# Reading the interface between a minibinder and SlyX

The target is the SlyX protein from Desulfovibrionaceae.

Target sequence: MDTGKRLARLEEQLYFQEHAIQELNDALLAQQRQMDAMEHALKIMAEREQKLLDMLADRPENAMPPHYMPERY

Starting binder sequence: GLREQIAYNNRRADDLIAKVQESTALVLDSPNPPAQKRASLEGIYAKGQGILRNLEQDVEHSEKVDAEIARRSRQQLRKMQRVMRRIAAAIRAA

Structure prediction before any mutation:
């Protein structure tokens, strides 16, 4: 194989690999956006539950000491 | 590079797993009626399914980059699967 044909094959391989890398990078960025949305939703849910717990803890008949958590990770 | 981005995504995913566990604990500790607890846990479970799919994508992407990174991503996926099983059990008990 002459030098010109070897160069052309290497350039084609580089082009293909560059596009595969770009596709993976785009997928990783899309995952970051998905994680942002899921984090936001969980934060809202946690804030609503904590607000309810705080409201109920202020009532005498519902005042309870903090309980242990069932399990930690 | 790609390795740094995957490592960043794994840190973000660890934070999400922790938030799922915190949200679950808040619901279980609440004095809400069982039907409300079940609905809240089901909401958390639905978000957890999205996180599971994202972690499955992390494993696939990591396998294209490096075996050690993929190993860490698979460990993370298994942790989230355990968390999801516990939420499902809590839903049944509610």
């Amino acid at each position: 194989m002459d030098t010109g044909k070897r160069l052309a094959r290497l350039e084609e391989q580089l082009y293909f690999q560059e596009h595969a890398i770009q596709e993976l990078n785009d997928a990783l960025l899309a995952q970051q956006r998905q994680m942002d949305a899921m984090e936001h939703a969980l934060k809202i849910m946690a804030e609503r539950e904590q607000k309810l717990l705080d409201m109920l803890a202020d009532r005498p008949e519902n005042a309870m000491p903090p309980h242990y958590m069932p399990e930690r990770y | 590079g790609l390795r740094e981005q995957i490592a960043y995504n794994n840190r973000r995913a660890d934070d999400l797993i922790a938030k799922v566990q915190e949200s679950t604990a808040l619901v279980l500790d609440s004095p809400n009626p069982p039907a409300q607890k079940r609905a809240s846990l089901e909401g958390i479970y639905a978000k957890g399914q999205g996180i599971l799919r994202n972690l499955e994508q992390d494993v696939e992407h990591s396998e294209k980059v490096d075996a050690e990174i993929a190993r860490r991503s698979r460990q993370q996926l298994r942790k989230m699967q355990r968390v999801m099983r516990r939420i499902a059990a809590a839903i049944r008990a509610a």

Every structure here is computer-generated, and every effect on binding is predicted from those structures rather than measured.

## The polar contacts along the binder's helices

Q: Binder Gln5, in helix 1, hydrogen-bonds to target Asn25, while the binder's loop residue Asn32 grazes target Glu49, Leu52 and Leu56. What would you anticipate for binding from Gln5Ala/Asn32Gly?

A: Essentially no predicted change, so the starting design remains the baseline, the best design so far. Ala5 trades the hydrogen bond for contact with target Leu28, and Gly32 only brushes target Leu56. Neither original amide seems essential.

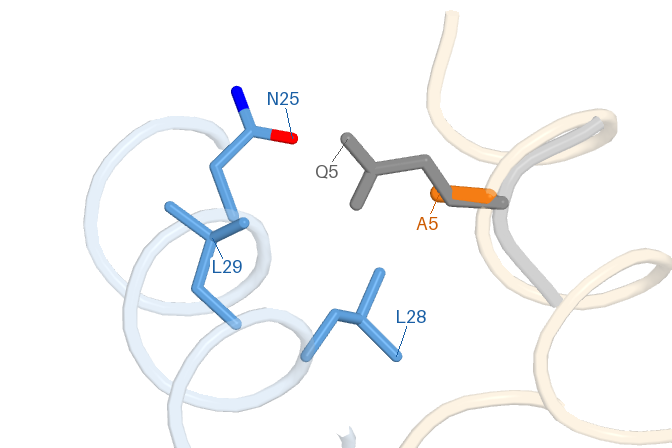
Gln5Ala, with the old side chain in gray, the new in orange, and target Asn25, Leu28 and Leu29 in blue. These views use one predicted model apiece and draw its polar contacts as dashes; the text goes by what most predictions agree on, which may be fewer bonds.

Q: Binder His61, in helix 2, lies against target Leu24, Ala27 and Leu28 and hydrogen-bonds to target Gln31. Is His61Met predicted to bind more tightly than the baseline?

A: No, about as tightly, and it is set aside. Met61 keeps the three nonpolar contacts. Binder Asn9 gains a hydrogen bond to target Gln31, perhaps offsetting the one lost.

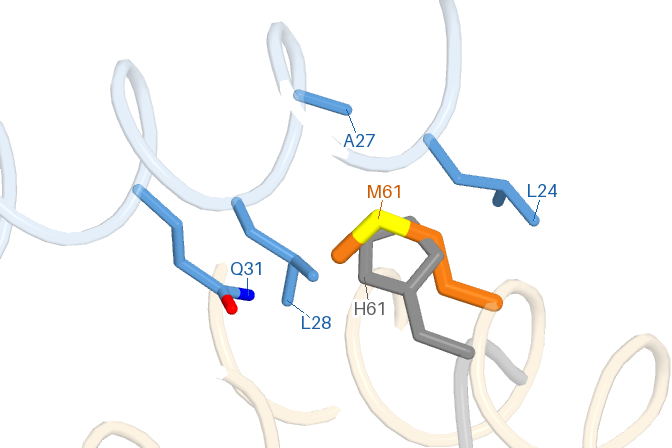
His61Met beside target Leu24, Ala27, Leu28 and Gln31.

Q: In helix 1, binder Arg12 rests on target Met35 and forms salt bridges with target Asp36 and Glu39. Binder Lys19 also pairs with Glu39 and touches target Leu42. Does Arg12Phe/Lys19Arg make the binder stickier?

A: No, it is predicted to be far less sticky and is dropped. The mutant cannot be placed reliably on the target. Removing a positive charge beside two acidic residues is a plausible cause, though this pair cannot separate the mutations.

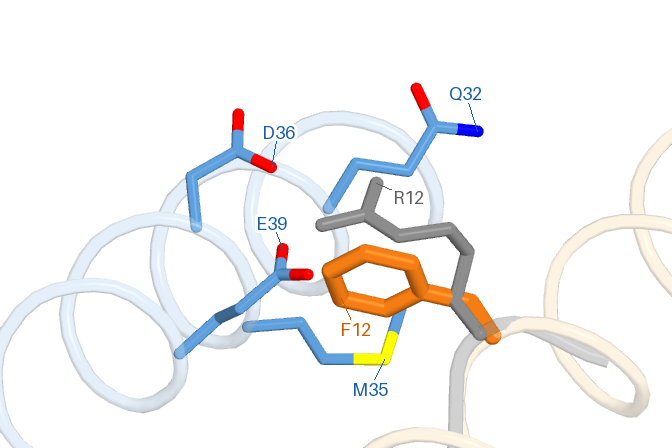
Arg12Phe, laid onto the earlier design's pose, near target Gln32, Met35, Asp36 and Glu39.

## The middle of the target helix and its flanks

Q: In helix 2, binder Lys47 touches target Ala41, while binder His61 meets target Leu24, Ala27, Leu28 and Gln31. Is Lys47Arg/His61Ile worth pursuing?

A: Yes, it is predicted to bind better and becomes the baseline. Arg47 reaches target Leu42 as well as Ala41, and Ile61 keeps all four neighbours without the hydrogen bond. Better nonpolar packing at either site could account for the gain.

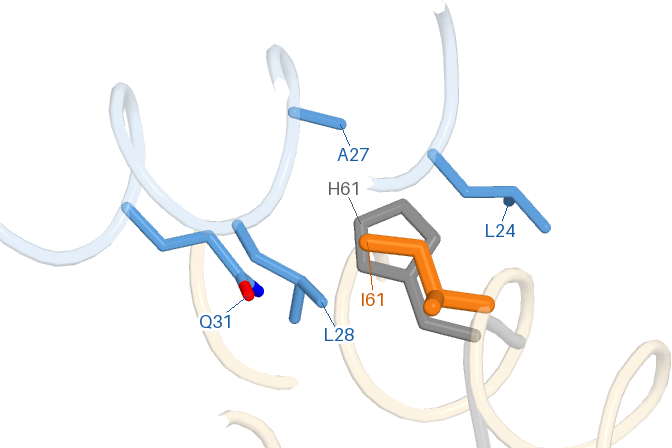
His61Ile beside target Leu24, Ala27, Leu28 and Gln31.

Q: Binder Gln5 now rests on target Leu28, and binder Leu16, midway along helix 1, sits against target Met35, Met38 and Glu39. Would Gln5Arg/Leu16Ile bind more weakly than the baseline, or more strongly?

A: Far more weakly, by prediction, so the baseline stands. With no trustworthy arrangement of the complex, the contacts offer no explanation. Either arginine's bulk and charge or isoleucine's branch near the backbone might spoil the fit.

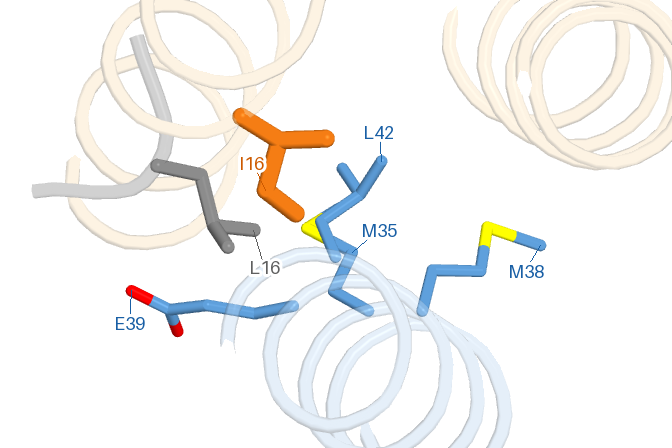
Leu16Ile with target Met35, Met38, Glu39 and Leu42.

Q: Binder Arg47 contacts target Ala41 and Leu42. If you try Arg47Val, what outcome do you anticipate?

A: An improvement in predicted binding, and Val47 joins the baseline. It nestles against target Met38, Leu42 and Met45, although binder Ile44 eases away from Met45. A compact hydrophobic side chain probably suits this greasy patch better than a long, charged one.

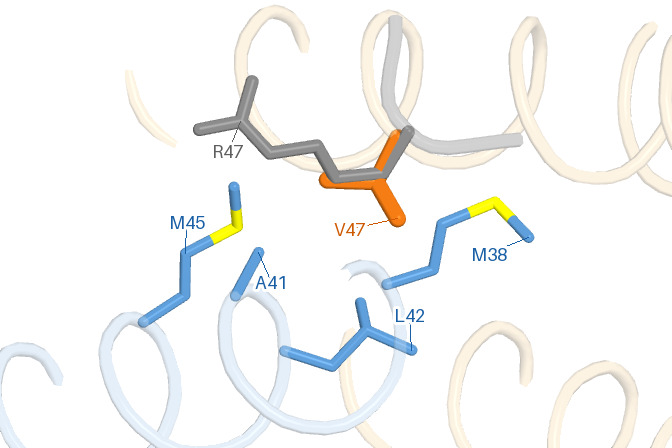
Arg47Val with target Met38, Ala41, Leu42 and Met45.

Q: Binder Leu16 contacts target Met35, Met38 and Glu39, and binder Ile51 meets the same Met38 from helix 2. Does Leu16Glu/Ile51Leu bind more tightly than the baseline?

A: No, less tightly in the prediction, and it is discarded. Leu51 still touches target Met38, but Glu16 packs only against target Met35, and binder Val20 loses target Leu42. Glu16 also brings a negative charge close to target Glu39, making it the likelier cause.

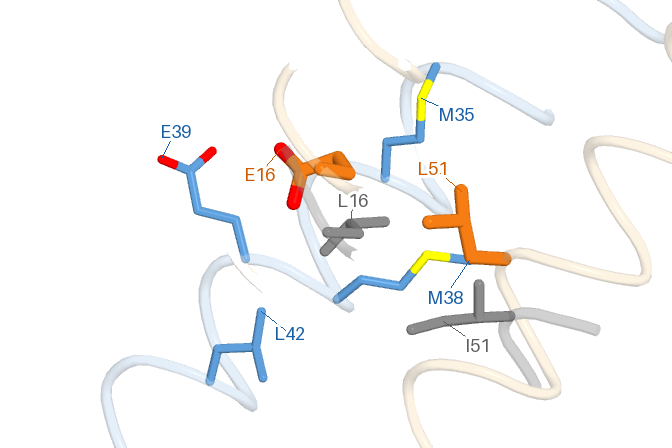
Leu16Glu/Ile51Leu with target Met35, Met38, Glu39 and Leu42.

Q: Binder Lys19 forms a salt bridge with target Glu39. Does Lys19Leu make the binder stickier?

A: No, it is modelled as about equally sticky, so Lys19 stays. Leu19 lies against target Glu39 and Leu42, and that packing may compensate for the missing charge pair.

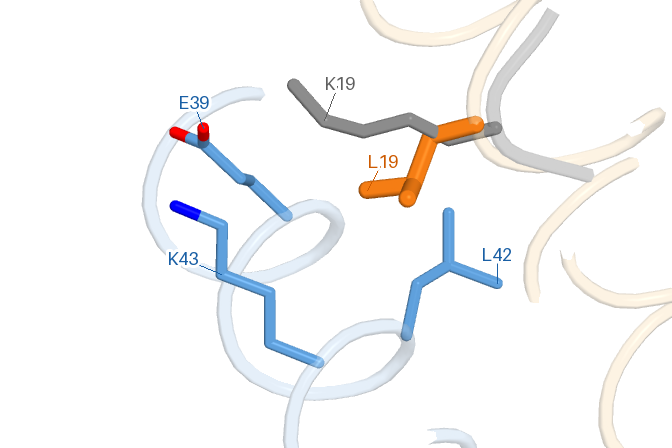
Lys19Leu near target Glu39, Leu42 and Lys43.

Q: Binder Ala13, in helix 1, just reaches target Met35, and binder Val65, in helix 2, skims target Leu24. Is Ala13Ser/Val65Leu worth pursuing?

A: Not for predicted binding, which is essentially unchanged. Ser13 remains at the fringe of target Met35, and Leu65 makes no lasting contact. Both positions appear peripheral, and the contacts gained and lost elsewhere may cancel.

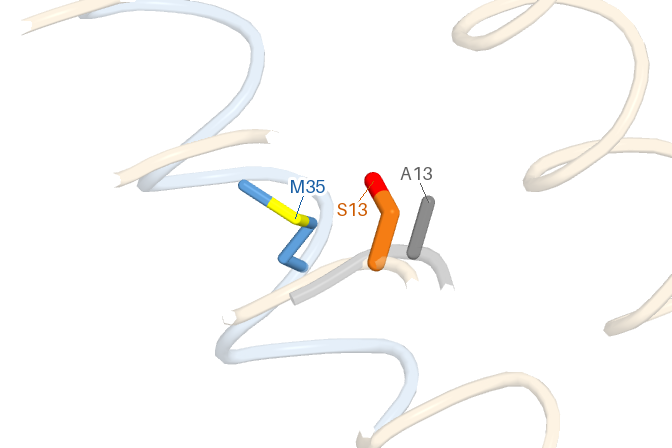
Ala13Ser beside target Met35.

Q: Binder Leu26, in helix 1, leans on target Glu49, while binder Ile44, in helix 2, grazes target Met45. Would Leu26His/Ile44Leu bind more weakly or more strongly?

A: Probably neither: computed binding is roughly equal, and the baseline holds. His26 only brushes target Glu49 and Leu53. Leu44 gains target Met45 as binder Val47 loses it, suggesting that the contact simply changes hands.

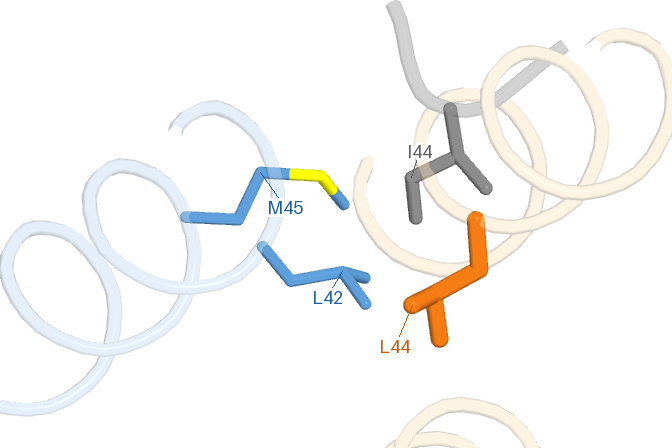
Ile44Leu near target Leu42 and Met45.

Q: Binder Lys19 still pairs with target Glu39. What would you anticipate from Lys19Arg alone?

A: Essentially no change in predicted binding, and it is not kept. Arg19 preserves the salt bridge and also packs against that glutamate. This points to Arg12Phe as the source of the large loss in Arg12Phe/Lys19Arg, although the baseline now differs.

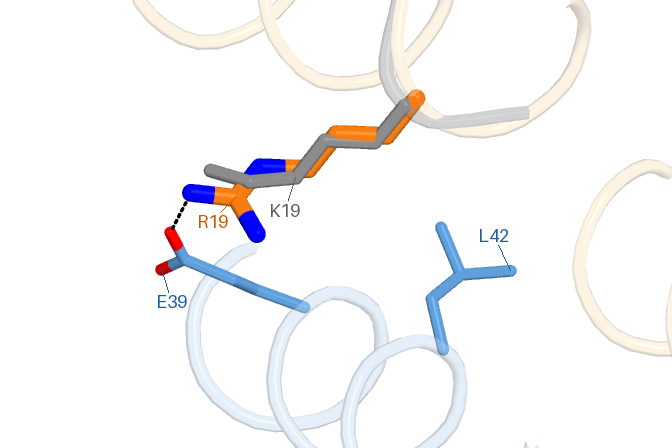
Lys19Arg near target Glu39 and Leu42.

Q: Binder Asn9, in helix 1, hydrogen-bonds to the target's Gln31, Gln32 and Leu28 backbone, and touches its Met35. Binder Ile61 covers target Leu24, Ala27 and Leu28. Does Asn9His/Ile61Leu bind more tightly than the baseline?

A: No, it is predicted to bind less tightly and is dropped. His9 packs against target Leu28, Gln31 and Met35 but hydrogen-bonds only to Gln32, while Leu61 loses target Leu28. The thinner hydrogen-bond network, the reduced packing or both may be responsible.

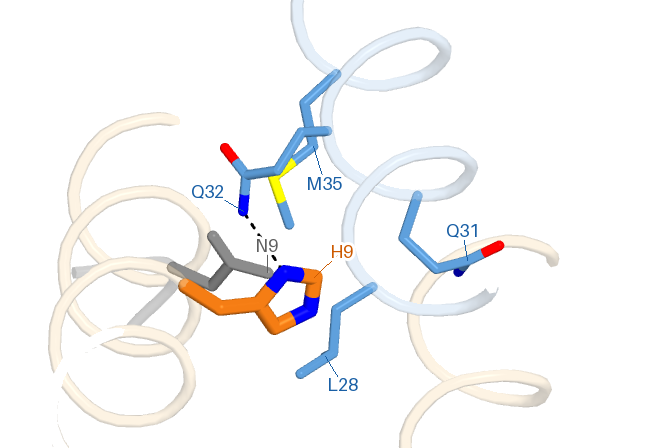
Asn9His with target Leu28, Gln31, Gln32 and Met35.

Q: Binder Leu16 sits on target Met35, Met38 and Glu39, and binder Ile61 on target Leu24, Ala27 and Leu28. Does Leu16Phe/Ile61Glu make the binder stickier?

A: No, far less sticky by prediction, so neither mutation is kept. The complex is too uncertain for its contacts to be read. The aromatic ring may crowd the methionines, and burying glutamate against a nonpolar patch is probably costly.

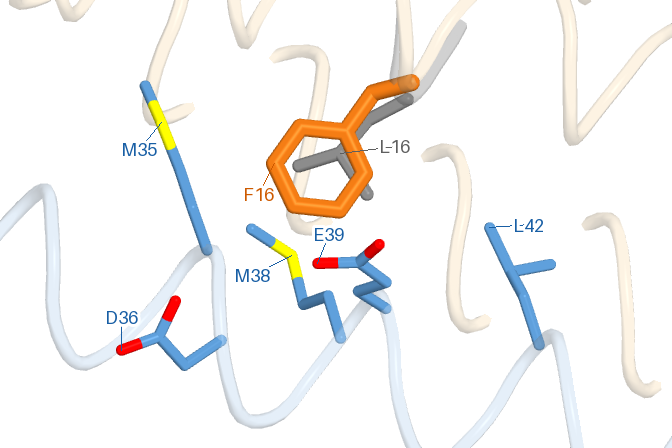
Leu16Phe with target Met35, Asp36, Met38, Glu39 and Leu42.

Q: Binder Gly43, in helix 2, scarcely reaches target Met45, while binder Leu16 has the same three partners. Is Leu16Ile/Gly43Phe worth pursuing?

A: No, it is expected to bind worse. Ile16 retains only target Met35. Phe43 meets target Ala41 and Met45, but binder Val47 loses the latter. Both mutants containing Ile16 fare poorly, suggesting that leucine's shape matters, though neither isolates it.

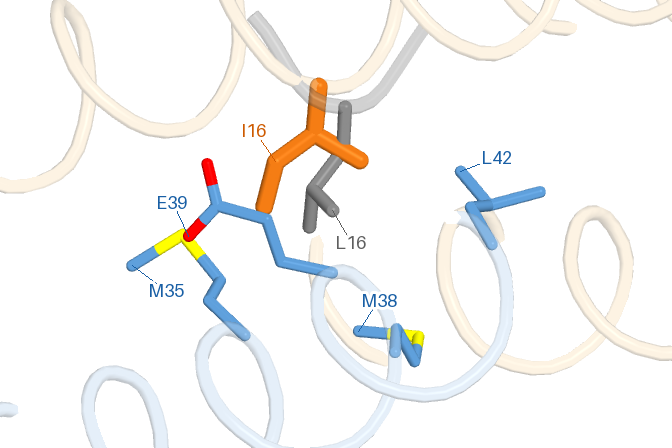
Leu16Ile beside target Met35, Met38, Glu39 and Leu42.

## The ends of the interface

Q: Binder Gln36, early in helix 2, touches target Leu52. At the opposite end, binder Ile61 covers target Leu24, Ala27 and Leu28. Would Gln36His/Ile61Val bind more weakly or more strongly?

A: Probably neither, as the prediction is about level, and the baseline stays. His36 keeps target Leu52 and adds a hydrogen bond to target Glu49, while the shorter Val61 loses target Ala27. The effects may be small or may offset each other.

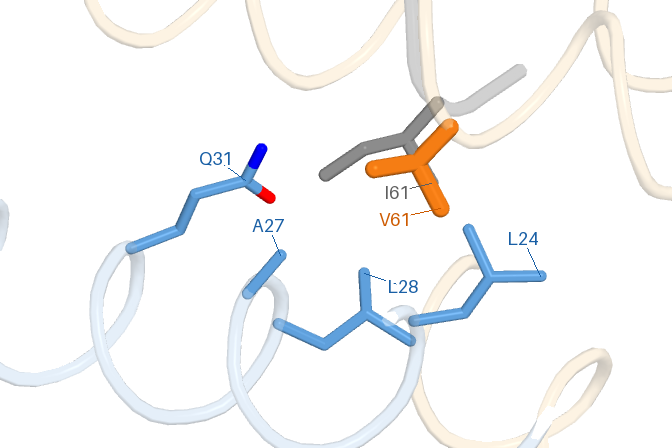
Ile61Val with target Leu24, Ala27, Leu28 and Gln31.

Q: In the loop, binder Asn32 now hydrogen-bonds to target Glu49 and touches target Leu52. What would you anticipate from Asn32Arg?

A: Essentially no change in computed binding, so Asn32 stays. Arg32 forms a salt bridge with target Glu49 and keeps target Leu52, which binder Gln36 loses. The charge pair may be worth little more than the hydrogen bond it replaces.

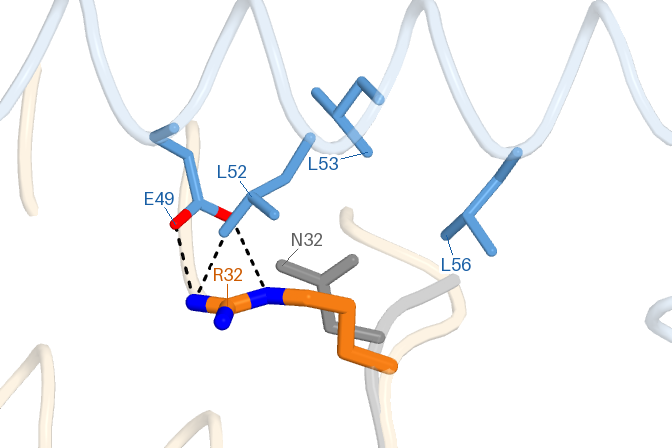
Asn32Arg near target Glu49, Leu52, Leu53 and Leu56.

Q: Binder Ser23, in helix 1, hardly reaches target Leu42, and binder Asn32 contacts target Glu49 and Leu52. Does Ser23Leu/Asn32Leu bind more tightly than the baseline?

A: Yes, it is predicted to bind more tightly and becomes the baseline. Leu23 spans target Met45, Ala46 and Glu49, while Leu32 covers target Leu52 and Leu53. Binder Leu26 also gains target Leu53. Extended hydrophobic contact probably explains the gain, though neither mutation can be credited alone.

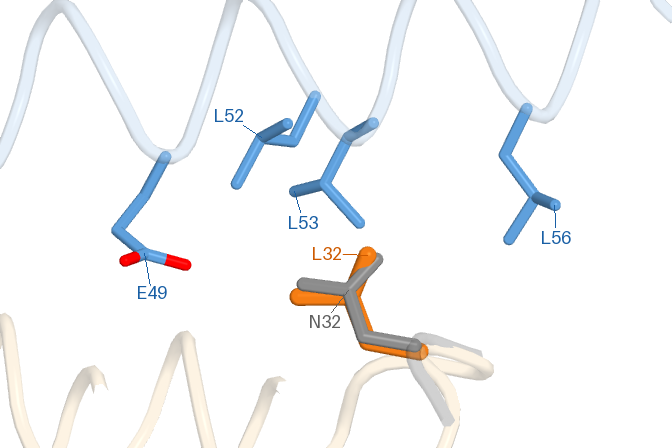
Asn32Leu near target Glu49, Leu52, Leu53 and Leu56.

## The whole interface

The best design carries Ser23Leu/Asn32Leu/Lys47Val/His61Ile and is predicted to bind far better than the start.

Final binder sequence: GLREQIAYNNRRADDLIAKVQELTALVLDSPLPPAQKRASLEGIYAVGQGILRNLEQDVEISEKVDAEIARRSRQQLRKMQRVMRRIAAAIRAA

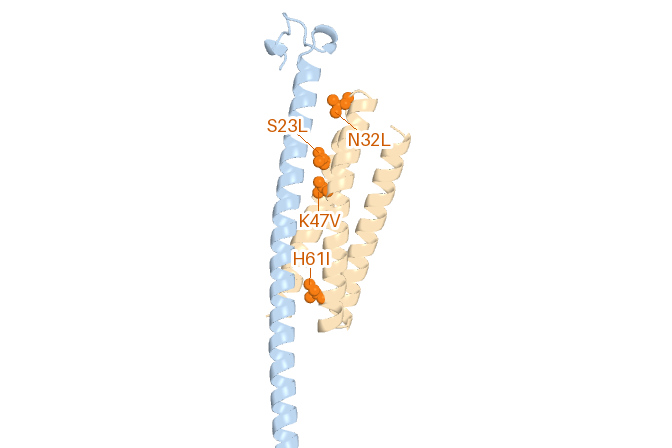
The final complex, with the target pale blue, the binder pale orange and side chains that differ from the start as orange spheres.

The predictions favor aliphatic side chains along the target's helical stripe of leucines and methionines. The clearest case is binder Val47 against target Met38, Leu42 and Met45. Paired mutations also support binder Leu16 in the middle, Ile61 at one end, and Leu23 with Leu32 at the other.

Among the binder's polar residues, they favor keeping Asn9 for its hydrogen bonds and Arg12 opposite target Asp36 and Glu39, whereas position 19 accepts lysine, arginine or leucine. With the caution due to double mutants, they argue against acidic residues at binder positions 16 and 61, aromatic or beta-branched residues at 16, and rings in place of Asn9 or Arg12.